Designing a nanobody against the Shigella flexneri pilotin

The target is the type 3 secretion system pilotin from Shigella flexneri.

Target sequence: CALKSSSNSEKEWHIVPVSKDYFSIPNDLLWSFNTTNKSINVYSKCISGKAVYSFNAGKFMGNFNVKEVDGCFMDAQKIAIDKLFSMLKDGVVLKGNKINDTILIEKDGEVKLKLIRGI

Starting nanobody, numbered sequentially along its chain: EVQVVESGGGLVQPGGSLRLSCAASGFTSTSTYYFMAWYRQAPGNQHERVAIITYNDFTKYPDSVKGRFTISRDNAKNTGYLQMNSLKSEDTAVYYCARLDVDLKSPDNYYYWGQGTQVTVSS

Computed backbone of the complex, before any changes:
């Protein structure tokens, strides 16, 4: 008997780093999309990054307004988070796999992150 | 072949506790890049995810079980667990373990689902 994703977390995506630049991403950092108003929140207990994003022909861009709790992150985590928001500001390619509820985030032809919603 | 198998279900009185196990086997090596989740389905209801643990140990629970259920795992044993405390009649359901192994090289991931274990909470 196969089960599909739960409705109580439908809009939240977990980050799995692929490039080592992102291995220090905090373990509670989540993405939430609202496709109606094209908004995104990348958040945890310690940070909220919000943007109105553009998404055309697979290219995703967002200039994030970031609010961070002081002293909550180690230096390596801050560097990885800053790289994440800088990459999204510059623009990335999203490739999706609807069957597995997975989005790959690519920059310059290289996969940097996976976003995983389904399990 | 890879399989996940649930165990630890049974009959328990309200207020009681159970610990479910989800054993994964058939791997050629131990992996730490996987998610695990527990789902339940009662007759006549939609399935519900009651716990998730991410590859890097972040956990999340719906309000219906938060504070009563705890997901955990032992990566060396490829085994996940669901500790269920303060059980209520509403928790009666078949409980399913789900495991998602992440392939870092492609968009594909590998999903494994067990056959379920019955939990019945009744006087």
């Amino acid at each position: 008997c196969a089960l599909k994703s739960s409705s109580n977390s439908e809009k939240e995506w977990h980050i799995v780093p692929v490039s080592k630049d992102y291995f220090s991403i905090p373990n509670d950092l989540l993405w939430s999309f609202n496709t109606t108003n094209k908004s995104i929140n990348v958040y945890s207990k310690c940070i909220s990054g919000k943007a109105v994003y553009s998404f055309n022909a697979g290219k995703f861009m967002g200039n994030f307004n970031v609010k961070e709790v002081d002293g909550c992150f180690m230096d390596a985590q801050k560097i990885a988070i800053d790289k994440l928001f800088s990459m999204l500001k510059d623009g990335v390619v999203l490739k999706g796999n609807k069957i597995n509820d997975t989005i790959l985030i690519e920059k310059d032809g290289e996969v940097k992150l996976k976003l995983i919603r389904g399990i | 072949e890879v399989q996940v198998v649930e165990s630890g279900g049974g009959l328990v009185q309200p207020g009681g506790s159970l610990r479910l196990s989800c054993a994964a086997s058939g791997f050629t090596s131990t992996s730490t890049y996987y998610f695990m989740a527990w789902y339940r389905q009662a007759p006549g209801n939609q399935h519900e995810r009651v716990a998730i643990i991410t590859y890097n140990d972040f956990t999340k629970y719906p309000d219906s079980v938060k504070g009563r259920f705890t997901i955990s795992r032992d990566n060396a044993k490829n085994t996940g667990y669901l500790q269920m405390n303060s059980l209520k009649s509403e928790d009666t359901a078949v409980y399913y373990c789900a495991r998602l192994d992440v392939d870092l090289k492609s968009p594909d991931n590998y999903y494994y689902w067990g056959q379920g274990t019955q939990v019945t909470v009744s006087s």

None of these binders has been made or assayed, so every structure and outcome is a computed prediction.

What does K60→R + D103→E do to the starting nanobody?

Prediction: The pair is expected to strengthen binding, and this variant becomes the working design. In CDR2, arginine keeps lysine's salt bridge to target E12. In CDR3, glutamate keeps aspartate's backbone hydrogen bond to target K114. Both mutations preserve charge while extending reach, and the unchanged contacts do not explain the gain.

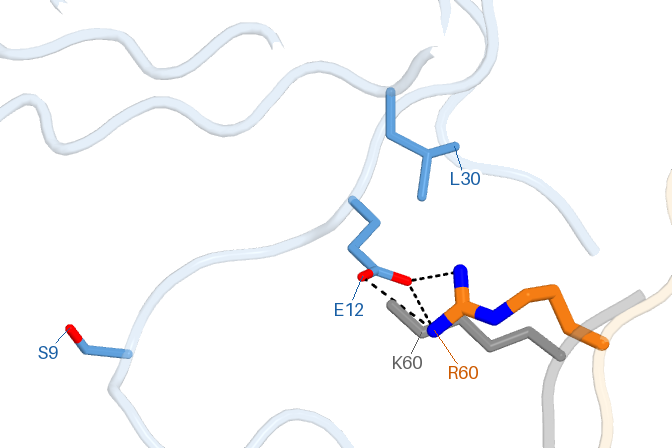
K60→R is shown with the old side chain in gray, the new one in orange, and target S9, E12 and L30 in blue. These views use one predicted model apiece and draw its polar contacts as dashes; the text counts only contacts that most of the models share.

How does the working design respond to D57→H + S106→Y?

Prediction: Modelled binding weakens, so neither mutation is kept. CDR2 position 57 still only grazes target N27, and CDR3 position 106 retains its backbone hydrogen bond to target K114. Although new contacts form elsewhere, binder F35 and V102 both lose target I116, which may loosen the hydrophobic part of the interface.

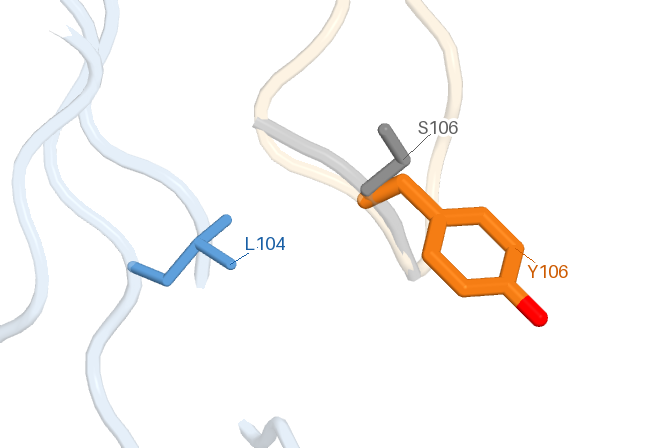
S106→Y is shown beside target L104.

What about S106→W alone?

Prediction: Tryptophan is predicted to weaken binding greatly and is dropped. The serine hydrogen bonds through its backbone to target K114, whereas this variant cannot be placed reliably on the target. A loop lying so close to a target strand plausibly needs a small residue here, which also fits the tyrosine result.

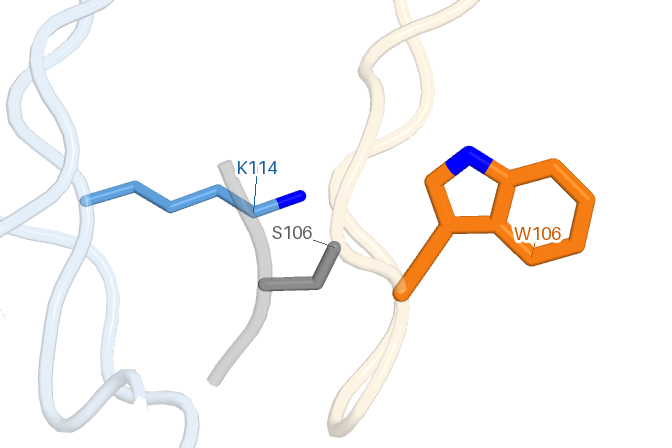
S106→W is shown near target K114, with the old binder superimposed on the new pose.

What follows from D57→Y + F58→N in CDR2?

Prediction: These mutations weaken computed binding and are set aside. Binder F58 rests against target N27 and D28, with D57 brushing the same asparagine, but neither replacement holds a lasting contact. The nanobody shifts, and its N56 loses a backbone hydrogen bond to target N27. Removing the phenyl ring may deprive CDR2 of an anchor, though the tyrosine could also contribute.

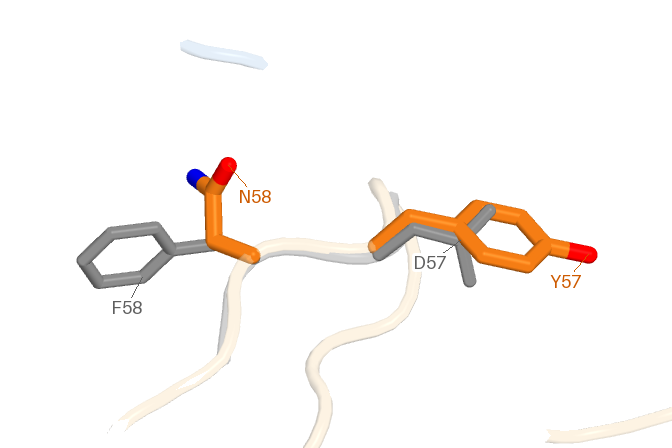
D57→Y + F58→N is shown with the old binder overlaid on the new pose.

How does Y55→L + N109→Y fare?

Prediction: Binding is expected to weaken sharply, and the working design stands. In CDR2, Y55 lies against target V16 and P17, while N109 in CDR3 hydrogen bonds to target T102 and K114. The variant has no trustworthy pose to compare. Losing either the broad aromatic surface or the compact amide could be responsible.

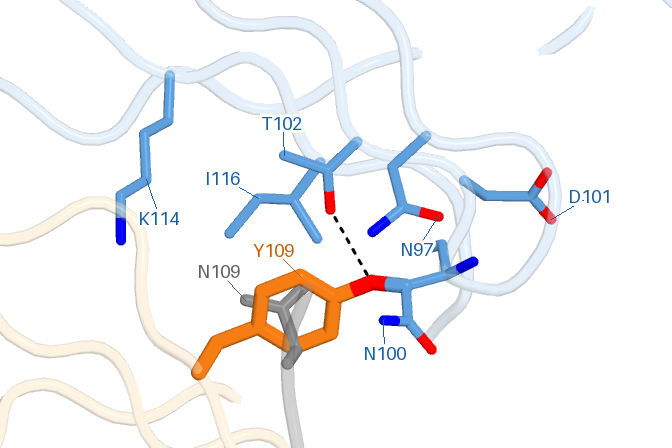
N109→Y is shown among target N97, N100, D101, T102, K114 and I116.

What is the effect of N56→L + A98→Y?

Prediction: The pair greatly weakens predicted binding and is discarded. Binder N56 in CDR2 nestles against target N27 and makes a backbone hydrogen bond to it, while A98 at the base of CDR3 just reaches target I119. Leucine may suit that polar neighbour poorly, or tyrosine may overfill alanine's space, but the variant's placement is too uncertain to tell.

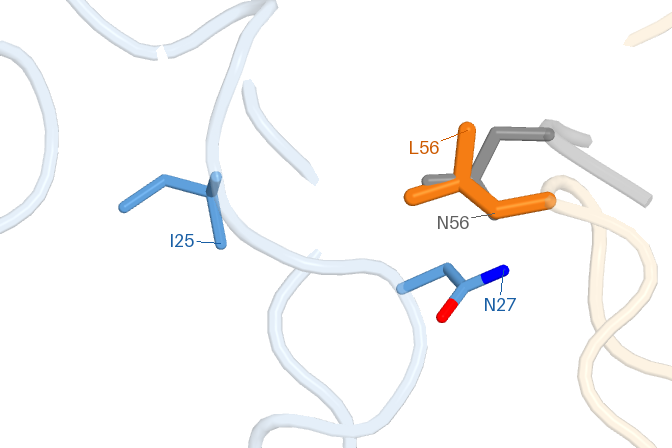
N56→L is shown with target I25 and N27.

What happens with T32→N + R60→K?

Prediction: Computed binding is essentially unchanged, so the working design retains T32 and R60. CDR1 position 32 makes no persistent target contact in either form. The restored lysine still pairs with target E12, and binder F58 adds contacts with target H14 and L30. Either positive side chain seems adequate, which cautions against crediting arginine alone for the first variant's gain.

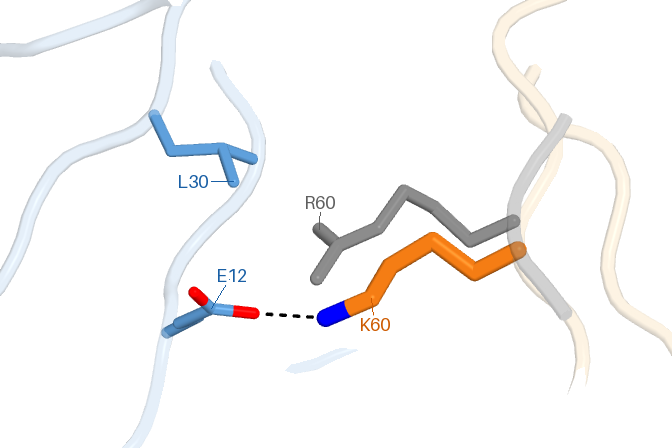
R60→K is shown beside target E12 and L30.

How does A98→V + L104→W in CDR3 affect binding?

Prediction: It is predicted to weaken binding and is not carried forward. Valine meets target I119 more fully than alanine does, and tryptophan spreads from leucine's partner, target V18, onto V16 and P17. However, binder N56 and D108 lose their backbone hydrogen bonds to target N27 and K114, respectively. The added hydrophobic contact may come at the expense of fit elsewhere.

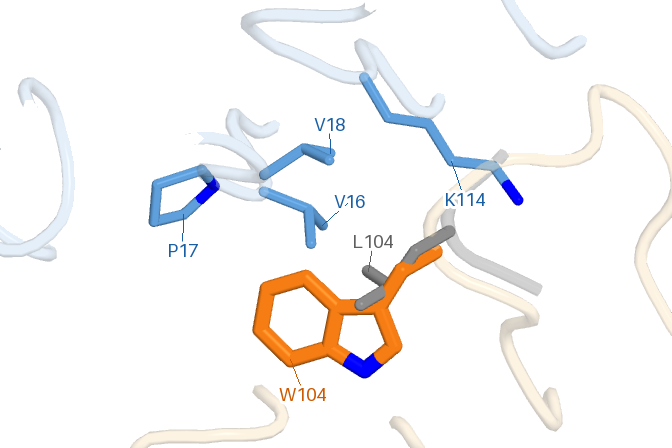
Binder L104→W is shown with target V16, P17, V18 and K114.

What does F58→M + K105→Y do?

Prediction: Binding weakens in the model, and both mutations are left behind. In the working design, F58 in CDR2 covers target N27 and D28, and K105 in CDR3 leans on target V18. No dependable pose emerges for the variant. Flexible methionine may be a poor substitute for a flat ring, but its effect cannot be separated from the tyrosine's.

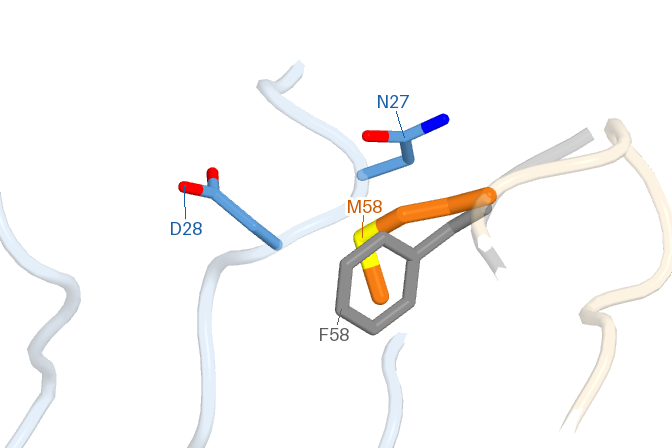
F58→M is shown next to target N27 and D28.

And F35→S + V102→D?

Prediction: This combination is expected to weaken binding severely and is rejected. Binder F35 in CDR1 contacts target H14, V16, I116 and I119, while V102 in CDR3 touches target K114 and I116. The new contacts cannot be established with confidence. A small polar residue and a charged one are probably ill suited to this largely hydrophobic surface.

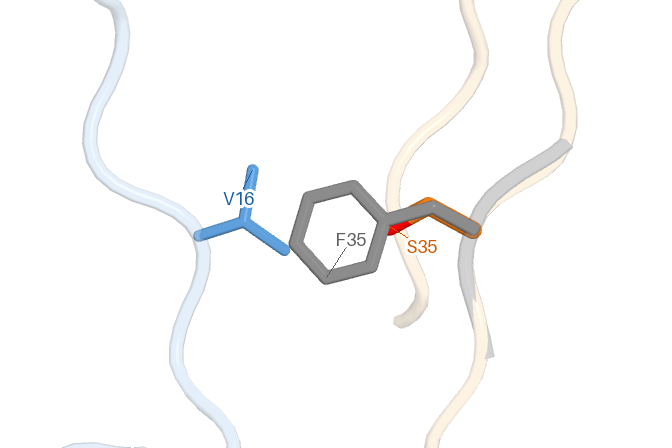
F35→S is shown near target V16, with the old binder aligned to the new pose.

What comes of V102→M + P107→S in CDR3?

Prediction: Modelled binding weakens, leaving the working design in place. Methionine trades valine's contacts with target K114 and I116 for V16. Proline touches target L104 and makes a backbone hydrogen bond to target T102, while serine touches both and hydrogen bonds to target N97 instead. Binder F35 also loses target I116, and binder N56 loses target N27. These losses may outweigh the serine's new bonds.

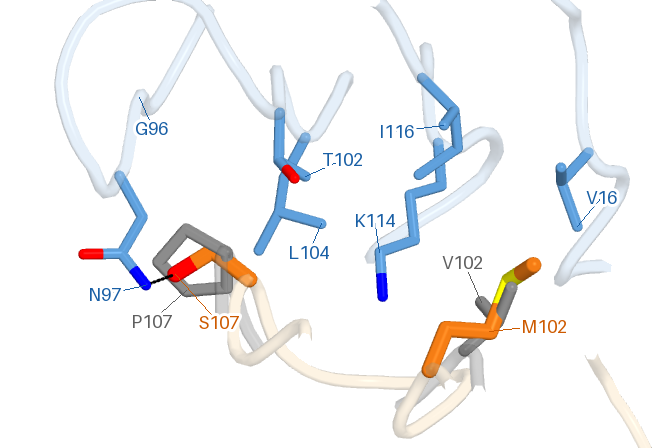
V102→M + P107→S is shown with target residues including V16, N97, T102, L104, K114 and I116.

What does V102→Y do on its own?

Prediction: It weakens computed binding, so valine stays. Tyrosine keeps the contacts with target K114 and I116 and adds V16, but binder F35 loses its hold on both V16 and I116 of the target. The larger side chain appears to compete with F35 for one patch. A preference for a compact hydrophobic residue would also fit the methionine and aspartate variants.

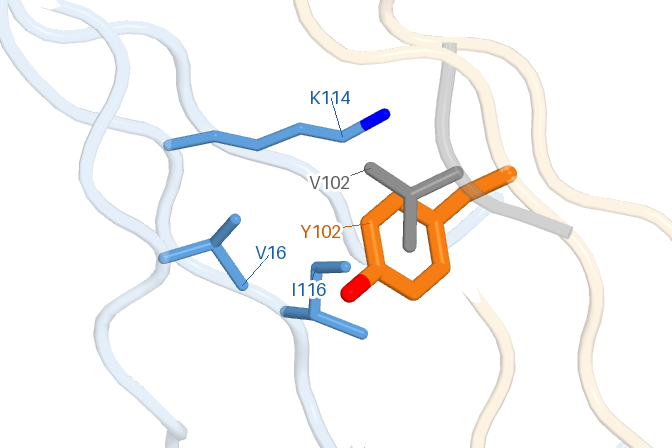
V102→Y is shown against target V16, K114 and I116.

How does F58→K + N109→W turn out?

Prediction: A large weakening of binding is predicted, and neither mutation is adopted. The variant, whose position on the target is unresolved, replaces both the CDR2 ring lying on target N27 and D28 and the CDR3 amide bonded to target T102 and K114. Both variants with an aromatic residue at binder position 109 fare very poorly, suggesting that bulk is unwelcome there, although neither isolates it.

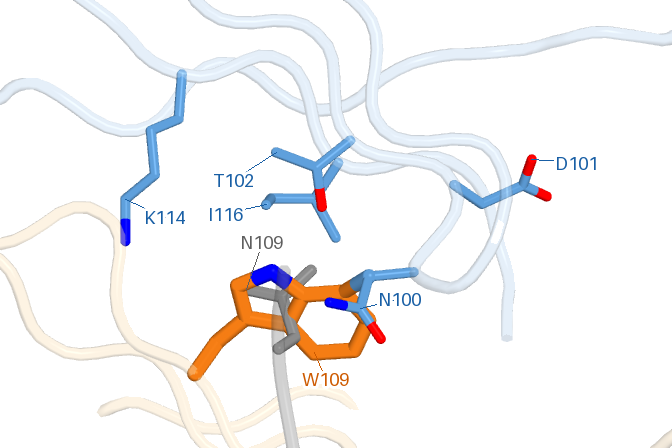
N109→W is shown among target N100, D101, T102, K114 and I116.

What is the result of D57→G + P107→V?

Prediction: Together they are predicted to strengthen binding, and both enter the working design. Glycine in CDR2 skims target N27 just as aspartate does. In CDR3, valine keeps proline's contact with target L104 and adds K95, G96 and N97, while its backbone hydrogen bond moves from target T102 to N100. Binder A98 also settles against target I119. Valine's wider coverage of the target strand may help, as may glycine's backbone freedom.

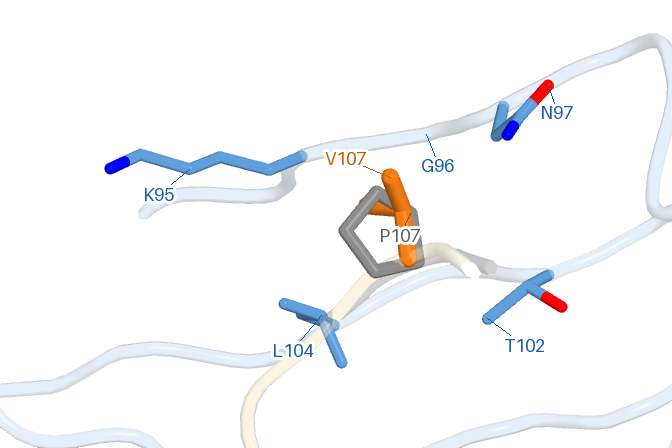
P107→V is shown with target K95, G96, N97, T102 and L104.

What does L100→I in CDR3 change?

Prediction: It strengthens modelled binding and joins the working design. Leucine touches target I116 and I119, yet isoleucine has no stable target contact. Binder A37 and Y39 also release target I119, while framework R49 takes it up and hydrogen bonds to the backbone of target R117 and G118. The benefit therefore looks indirect, perhaps because the differently branched side chain favors another arrangement of the target's C-terminal tail.

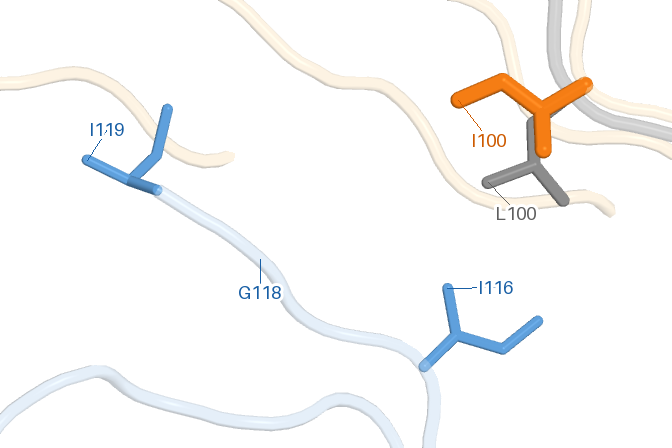
L100→I is shown near target I116, G118 and I119.

How does T32→N behave by itself?

Prediction: Expected binding stays about the same, and threonine is retained. Neither residue engages the target steadily from this CDR1 position. Some contacts change elsewhere, with binder R60 gaining target H14 and binder N109 losing its hydrogen bond to target T102, but there is no clear net effect.

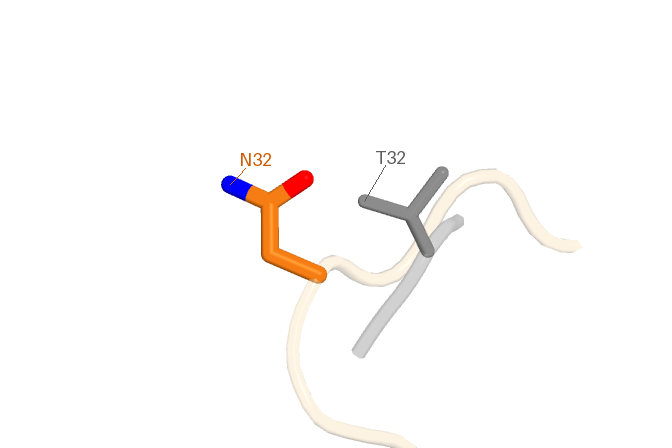
T32→N is shown with no target residue close enough to draw.

What about S31→T, also in CDR1?

Prediction: Computed binding is again level, so serine remains. Neither small hydroxyl side chain holds a contact with the target. Elsewhere, binder R49 exchanges target R117 and I119 for a salt bridge with target D101, and binder N109 gains target N100. Position 31 appears to tolerate this modest change because it lies outside the interface.

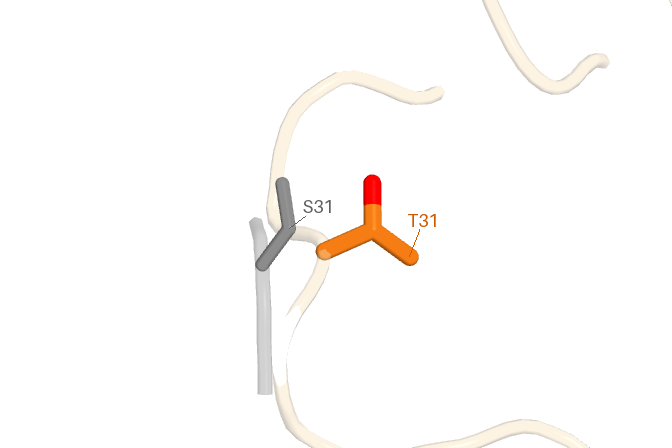
S31→T is shown without any nearby target residue.

The best design overall carries D57→G + K60→R + L100→I + D103→E + P107→V. It is predicted to bind far more strongly than the starting nanobody, with moderate confidence in its modelled interface.

Final sequence: EVQVVESGGGLVQPGGSLRLSCAASGFTSTSTYYFMAWYRQAPGNQHERVAIITYNGFTRYPDSVKGRFTISRDNAKNTGYLQMNSLKSEDTAVYYCARIDVELKSVDNYYYWGQGTQVTVSS

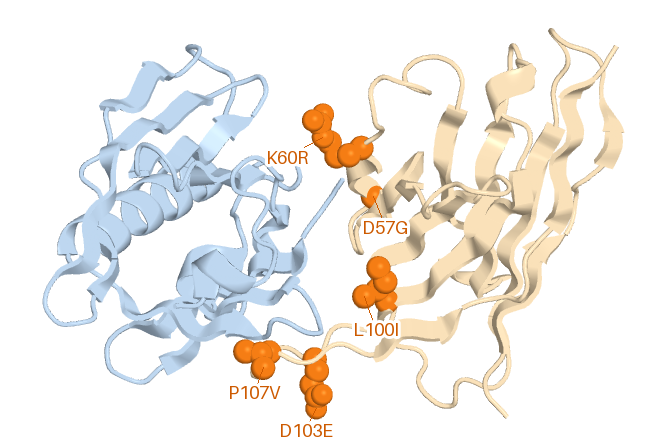
The whole final complex is shown with the target in pale blue, the binder in pale orange, and side chains that differ from the start as orange spheres.

For this target, the predictions favor a binder that covers the patch around target H14, V16 and I116 with aromatic F35 and Y55 and a compact hydrophobic V102. In CDR2, they favor polar N56 against target N27, a ring at position 58 over target H14, N27, D28 and L30, and arginine or lysine at 60 to pair with target E12.

In CDR3, the favored arrangement holds target K114 through backbone hydrogen bonds from binder positions 103, 106 and 108, with a small serine at 106 and an asparagine at 109 that bonds to target T102 and K114. Binder V107 covers target G96, N97 and L104, though its benefit is seen only alongside G57. Isoleucine at binder position 100 is favored, with framework R49 engaging the target's tail.

The predictions argue against bulky residues at binder positions 102 and 106. Less directly, since the evidence comes from paired mutations, they discourage enlarging 98 or 109, removing the rings at 35, 55 or 58, and placing polar groups on the hydrophobic patch. Above all, they favor a close fit over added bulk, which here repeatedly gains contacts in one place while losing them in another.